Mutating a Minibinder Against a Halostella DUF7344 Protein

The starting design was a 68-residue minibinder that laid two helices against its target, a DUF7344 domain-containing protein from Halostella. All structures and binding outcomes described here were predicted by computer, not measured.

Target sequence: MFDSLRGQRRRHLLYYLEERDSTRIEDAARFIAARERDCDPADVPADVAERVRVTLYHVHLPKLAENNIVEYDRRSGAMQFQDPPDGMSDLIDLCYSIEQGDEQRSE

Starting binder sequence: PTPEERARARYRRLAEELAAALEQVRRLRRQMVERNGPDDEATREIVALPGGVIPVKERRVEELRRAA

Here is the predicted structure of the unmutated complex.
Amino acid sequence: MFDSLRGQRRRHLLYYLEERDSTRIEDAARFIAARERDCDPADVPADVAERVRVTLYHVHLPKLAENNIVEYDRRSGAMQFQDPPDGMSDLIDLCYSIEQGDEQRSE
Amino acid sequence: PTPEERARARYRRLAEELAAALEQVRRLRRQMVERNGPDDEATREIVALPGGVIPVKERRVEELRRAA
């Protein structure tokens, strides 16, 4: 699973978009970086967030846009769901729940 | 029950809850393919995403079952 960071970032982008109608790539990058570091978004160093943003822009957005899942407006930096396949929300919600279980403390 | 017995019951419950969730992921992936068609590229992209989750969590289920 050496591709897991790439897949994980793509999943977390979709998790973030599902809670919002639209978002900026910079905000999504900070959220994802915060999840990877298990910290508040405000505590994410700018260079860490920027590296995630570059990956989203060059790797993940082209793939999702190619499949018409996400739309990206380069002028505003806004991105949003375009035409996701039926059932995506249920699958993504379940994956999110399963991944959150790894973060559960005892009690 | 003893603390050890409580711990084993917790492991058993977690193992079975996680196993059930993984089975539901597989079922949802199949349902998406059925609803959208096997050749839908967007569906293929989305159903592939859990691939990084499933093998790791299947190993975790096995670990929890051994501890129970």

Binder helix 1 ran along a largely nonpolar strip of the target. Its A21 met target I98, Q24 and V25 met target L94, and L28, R29 and M32 gathered around target L91. Binder N36 made a hydrogen bond to the backbone of target D86. On helix 2, A42 and I46 rested against target I69 and P85, L49 against target R10 and R11, and P50 against target L91 and C95. Salt bridges joined binder E45 to target R10 and binder K57 to target D102. Each mutant was made from the current lead, the best design up to that point, and compared with it.

1. The L28F mutant's predicted grip on the target was far looser than before. Binder L28, on helix 1, had fitted against target D90, L91 and L94, whereas the mutant could not be placed reliably on the target. Phenylalanine is nonpolar like leucine, so the likely difficulty was the size and shape of its rigid ring.

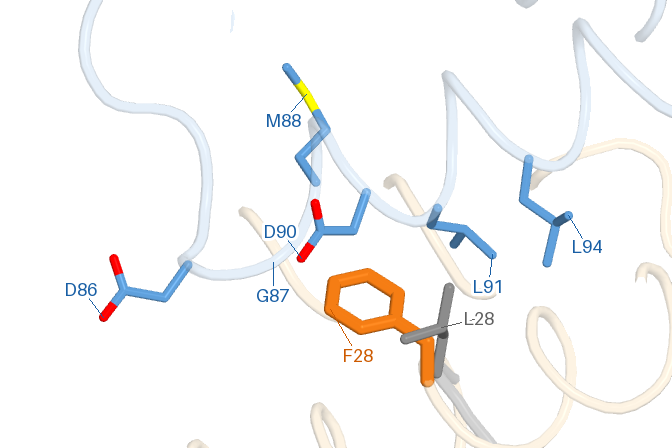
L28F overlaid on the earlier design's pose near target D90, L91 and L94, with the old side chain in gray, the new one in orange and target residues in blue. Dashes in these pictures mark polar contacts in a single prediction; the discussion ignores those that don't recur across predictions.

2. In the A21Y mutant, predicted recognition of the target was much poorer. The methyl group of binder A21 had touched target I98, and with tyrosine no dependable binding arrangement emerged. Alanine lets helices approach closely, and a large aromatic side chain may have held helix 1 away from the target.

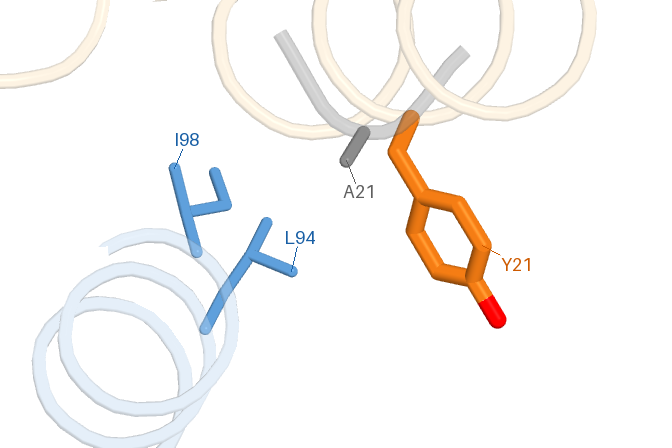
A21Y superimposed on the earlier design's pose, beside target L94 and I98.

3. For binding to the target, M32R was predicted to be very harmful. Binder M32 had reached from helix 1 into a patch formed by target P85, G87, M88 and L91. The mutant's position on the target was uncertain. Arginine is long and flexible like methionine, but burying its charged tip among these uncharged residues would probably be costly.

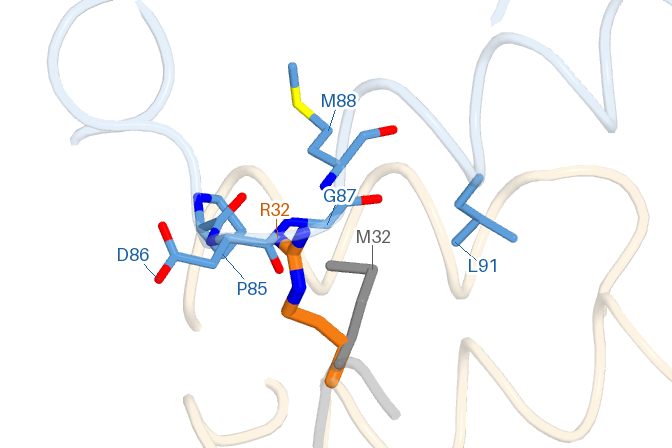
M32R set on the earlier design's pose, among target P85, G87, M88 and L91.

4. Given R35E, the binder was expected to bind the target much worse. Binder R35, on helix 1, had only grazed target D86 and G87, and the mutant yielded no trustworthy complex. Such slight contact did not explain so large a loss. One possibility is that reversing the charge turned attraction to the acidic target D86 into repulsion, which can act without close packing.

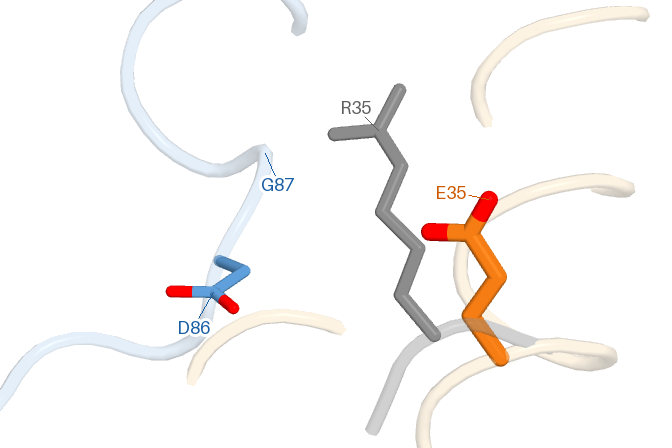
R35E overlaid on the earlier design's pose, next to target D86 and G87.

5. I46L was predicted to strongly disfavor complex formation. Binder I46, on helix 2, had nestled against target I69, P85 and M88, and the leucine mutant had no well-defined placement. The two side chains share their size and nonpolar character but branch at different carbons. This suggested that exact shape mattered here, beyond hydrophobicity alone.

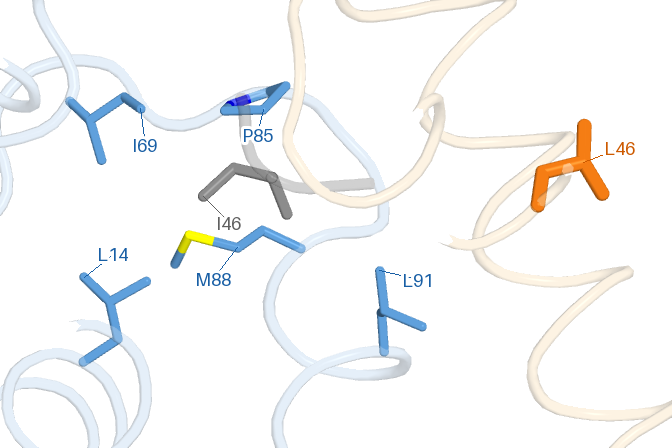
I46L superimposed on the earlier design's pose, with target I69, P85 and M88.

6. Set against the current lead, the L22M mutant was predicted to bind more weakly. Binder L22, on helix 1, had just brushed target I98. Methionine kept no consistent contact with the target, and binder R29 also lost its contact with target L91. The more flexible side chain may have altered how the helix was seated, with an effect two turns away.

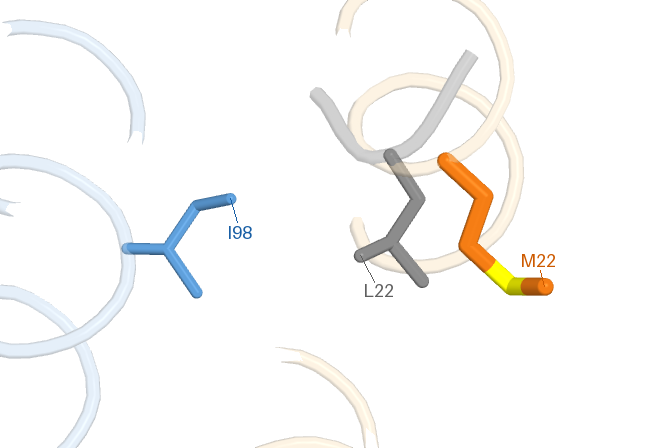
L22M shown with target I98.

7. The L22F mutant's computed hold on the target was far looser than that of the current lead. Where leucine had lightly touched target I98, phenylalanine left the whole bound arrangement in doubt. That marginal contact hardly accounted for the result. Since both methionine and phenylalanine fared worse, leucine may have served to support the binder's own structure.

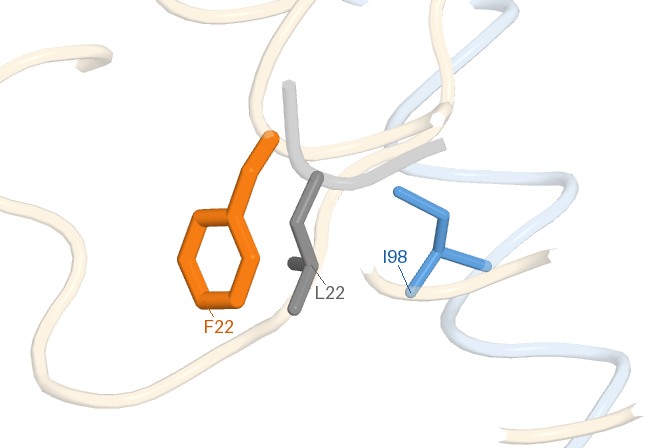
L22F set on the earlier design's pose, near target I98.

8. In the T43L mutant, modelled recognition of the target was much poorer. Binder T43, on helix 2, had made only glancing contact with target P85, and no reliable complex was obtained with leucine. The contacts offered no clear cause, although losing the hydroxyl group or adding bulk could have disturbed the neighboring binder residues A42 and I46.

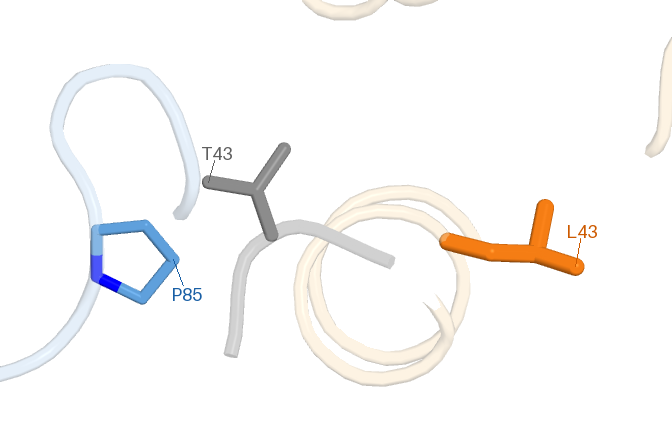
T43L overlaid on the earlier design's pose, beside target P85.

9. For predicted binding, A42R was severely detrimental. Binder A42, on helix 2, had sat against target I69 and P85, and the mutant found no convincing position on the target. A nonpolar site that accommodated a methyl group probably had little room for a long, charged side chain.

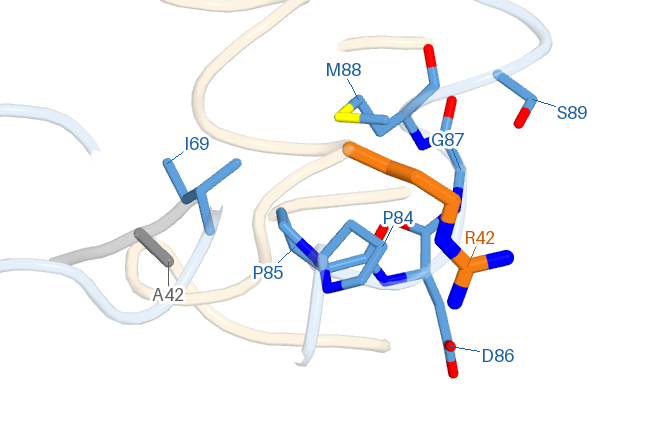
A42R superimposed on the earlier design's pose, with target I69 and the stretch from P84 to S89.

10. With L28W, the binder was expected to bind the target far worse. Leucine's fit against target D90, L91 and L94 gave way to a complex too uncertain to interpret. Tryptophan thus echoed phenylalanine, supporting the inference that this site suited a compact aliphatic side chain better than an aromatic ring. The starting design remained the current lead.

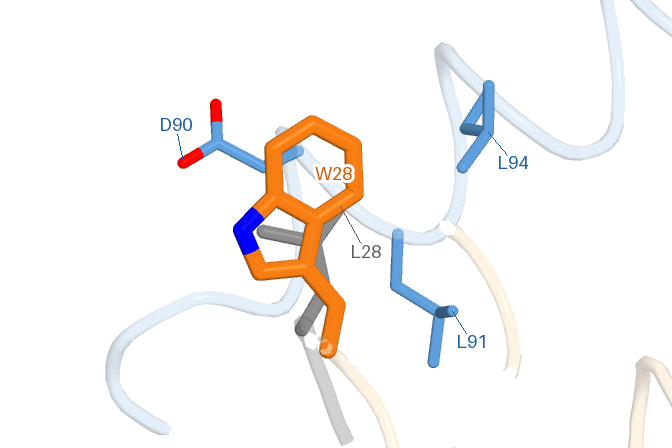
L28W shown with target D90, L91 and L94.

11. L14E was predicted to favor complex formation, and the mutant became the current lead. Neither leucine nor glutamate at binder position 14, on helix 1, made lasting contact with the target, so the contacts did not explain the gain. Glutamate might have acted indirectly, for example by pairing with nearby arginines on the binder's own helix.

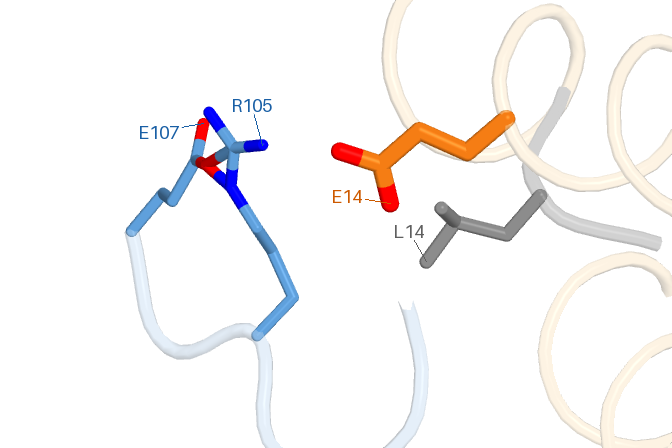
The binder's L14E mutation, shown with target R105 and E107.

12. Compared with the current lead, the P50F mutant was predicted to bind more tightly. Binder P50, on helix 2, had reached only target L91 and C95. Phenylalanine kept these partners and extended to target R11, L14, Y15 and I92. Elsewhere, binder N36 gained packing against target P85 and D86, and binder L49 against target G7, while binder E45 lost touch with target I69. The ring appeared to fill a mostly hydrophobic pocket between target helices that proline had left partly empty, and removing proline may also have eased the binder's helical backbone. The mutant, carrying L14E+P50F, became the current lead.

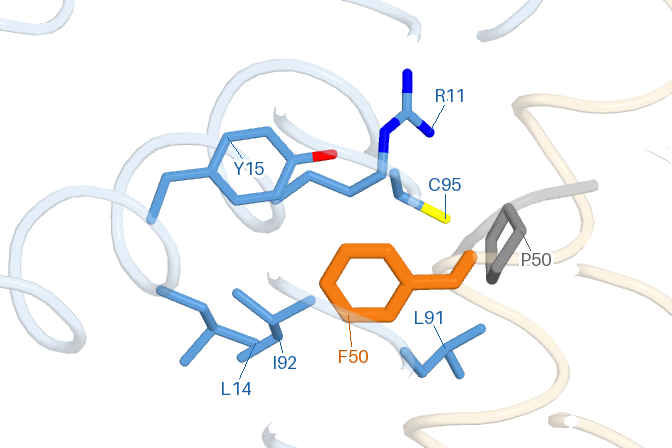
P50F among target R11, L14, Y15, L91, I92 and C95.

13. The V56T mutant's predicted grip was about as tight as before. Binder V56, on helix 2, had leaned on target D3, which threonine only skimmed. Threonine resembles valine in shape but replaces a methyl group with a hydroxyl. This contact near the target's amino terminus seemed to contribute little, and the mutation was not kept.

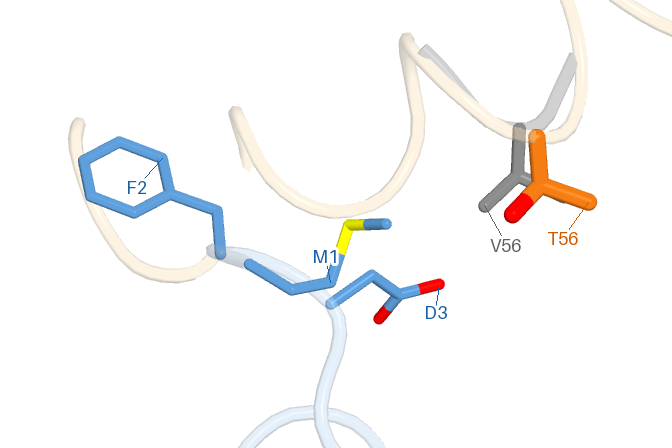
V56T beside target M1, F2 and D3.

14. In the Q24K mutant, predicted recognition of the target was essentially unchanged. In the current lead, binder Q24 on helix 1 made only faint contact with target L94. Lysine lay more fully against that leucine, presumably through the nonpolar stem of its side chain. The closer contact brought no evident benefit, and glutamine was retained.

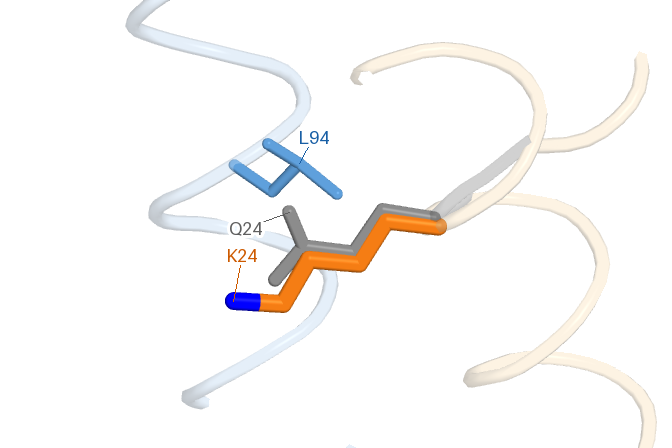
Q24K next to target L94.

15. For binding to the target, F50D was computed to be very harmful. Binder F50 had engaged target R11, L14, Y15, L91, I92 and C95, of which aspartate reached only L91. Binder N36 also lost its packing against target P85 and D86, although binder E45 regained target I69. A short, charged side chain probably left the pocket unfilled while placing a carboxylate in nonpolar surroundings, and the nearby target R11 evidently did not compensate. Phenylalanine stayed.

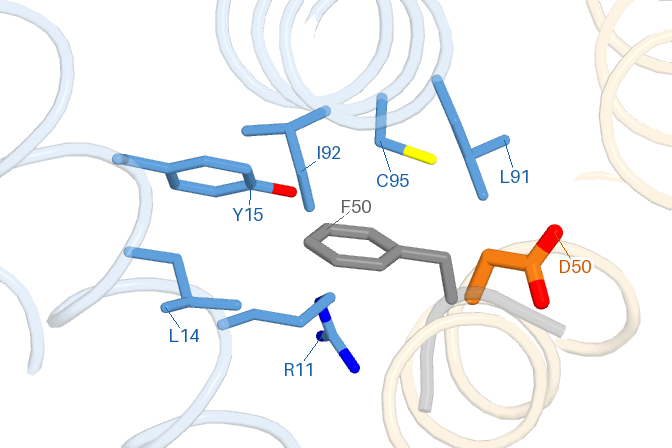
F50D among target R11, L14, Y15, L91, I92 and C95.

16. Given L49M, the binder was expected to bind the target worse. Binder L49, on helix 2, had lain against target G7, R10 and R11, with a backbone hydrogen bond to R11. Methionine preserved that bond and the contacts with both arginines but exchanged target G7 for target L14, and binder E45 again met target I69. The contacts alone did not show why this exchange was unfavorable. Branched leucine may have fitted the surface better, or given up less freedom on binding than flexible methionine. The current lead was unchanged.

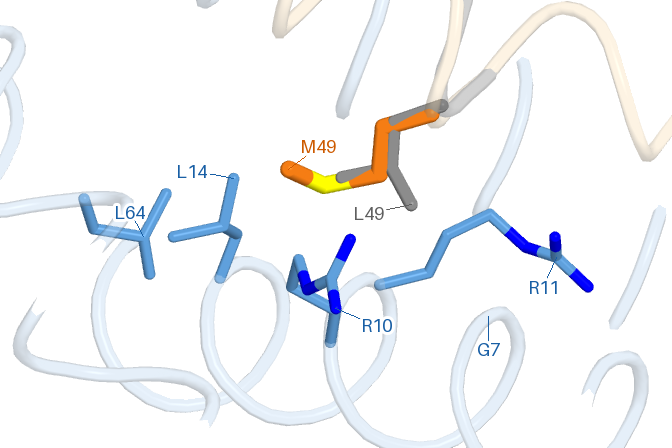
L49M with target G7, R10, R11, L14 and L64.

The best design overall carried L14E+P50F and was predicted to bind far better than the starting design.

Final binder sequence: PTPEERARARYRREAEELAAALEQVRRLRRQMVERNGPDDEATREIVALFGGVIPVKERRVEELRRAA

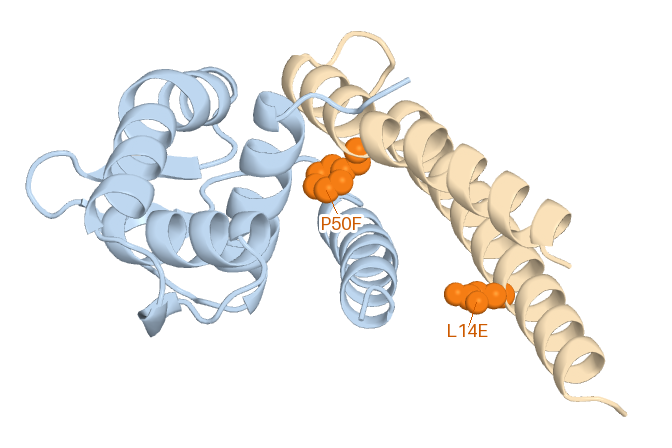
The whole final complex, with the target in pale blue, the binder in pale orange and the side chains changed by L14E+P50F as orange spheres.

Against this target, the predictions favored a closely fitted nonpolar interface with polar links around it. On binder helix 1, A21, V25, L28 and M32 covered the target surface running from I98 through L94 and L91 to M88. On helix 2, a small A42 and a beta-branched I46 suited target I69 and P85, and leucine was preferred to methionine at position 49, beside target R10 and R11. Added bulk was rewarded at binder position 50, where phenylalanine reached the pocket lined by target L14, Y15, L91, I92 and C95. The salt bridges from binder E45 and K57 to target R10 and D102 persisted, as did the hydrogen bond from binder N36 to target D86, but their importance was not tested.

The predictions argued against aromatic rings at binder positions 21, 22 and 28, against arginine at 32 or 42, and against aspartate at 50. Even the conservative I46L was poorly tolerated. They also favored keeping binder L22, R35 and T43 despite their slight contact with the target, and preferred glutamate to leucine at binder position 14, outside the contact surface. Binder positions 24 and 56 each accepted the one substitution tried, with little change in predicted binding.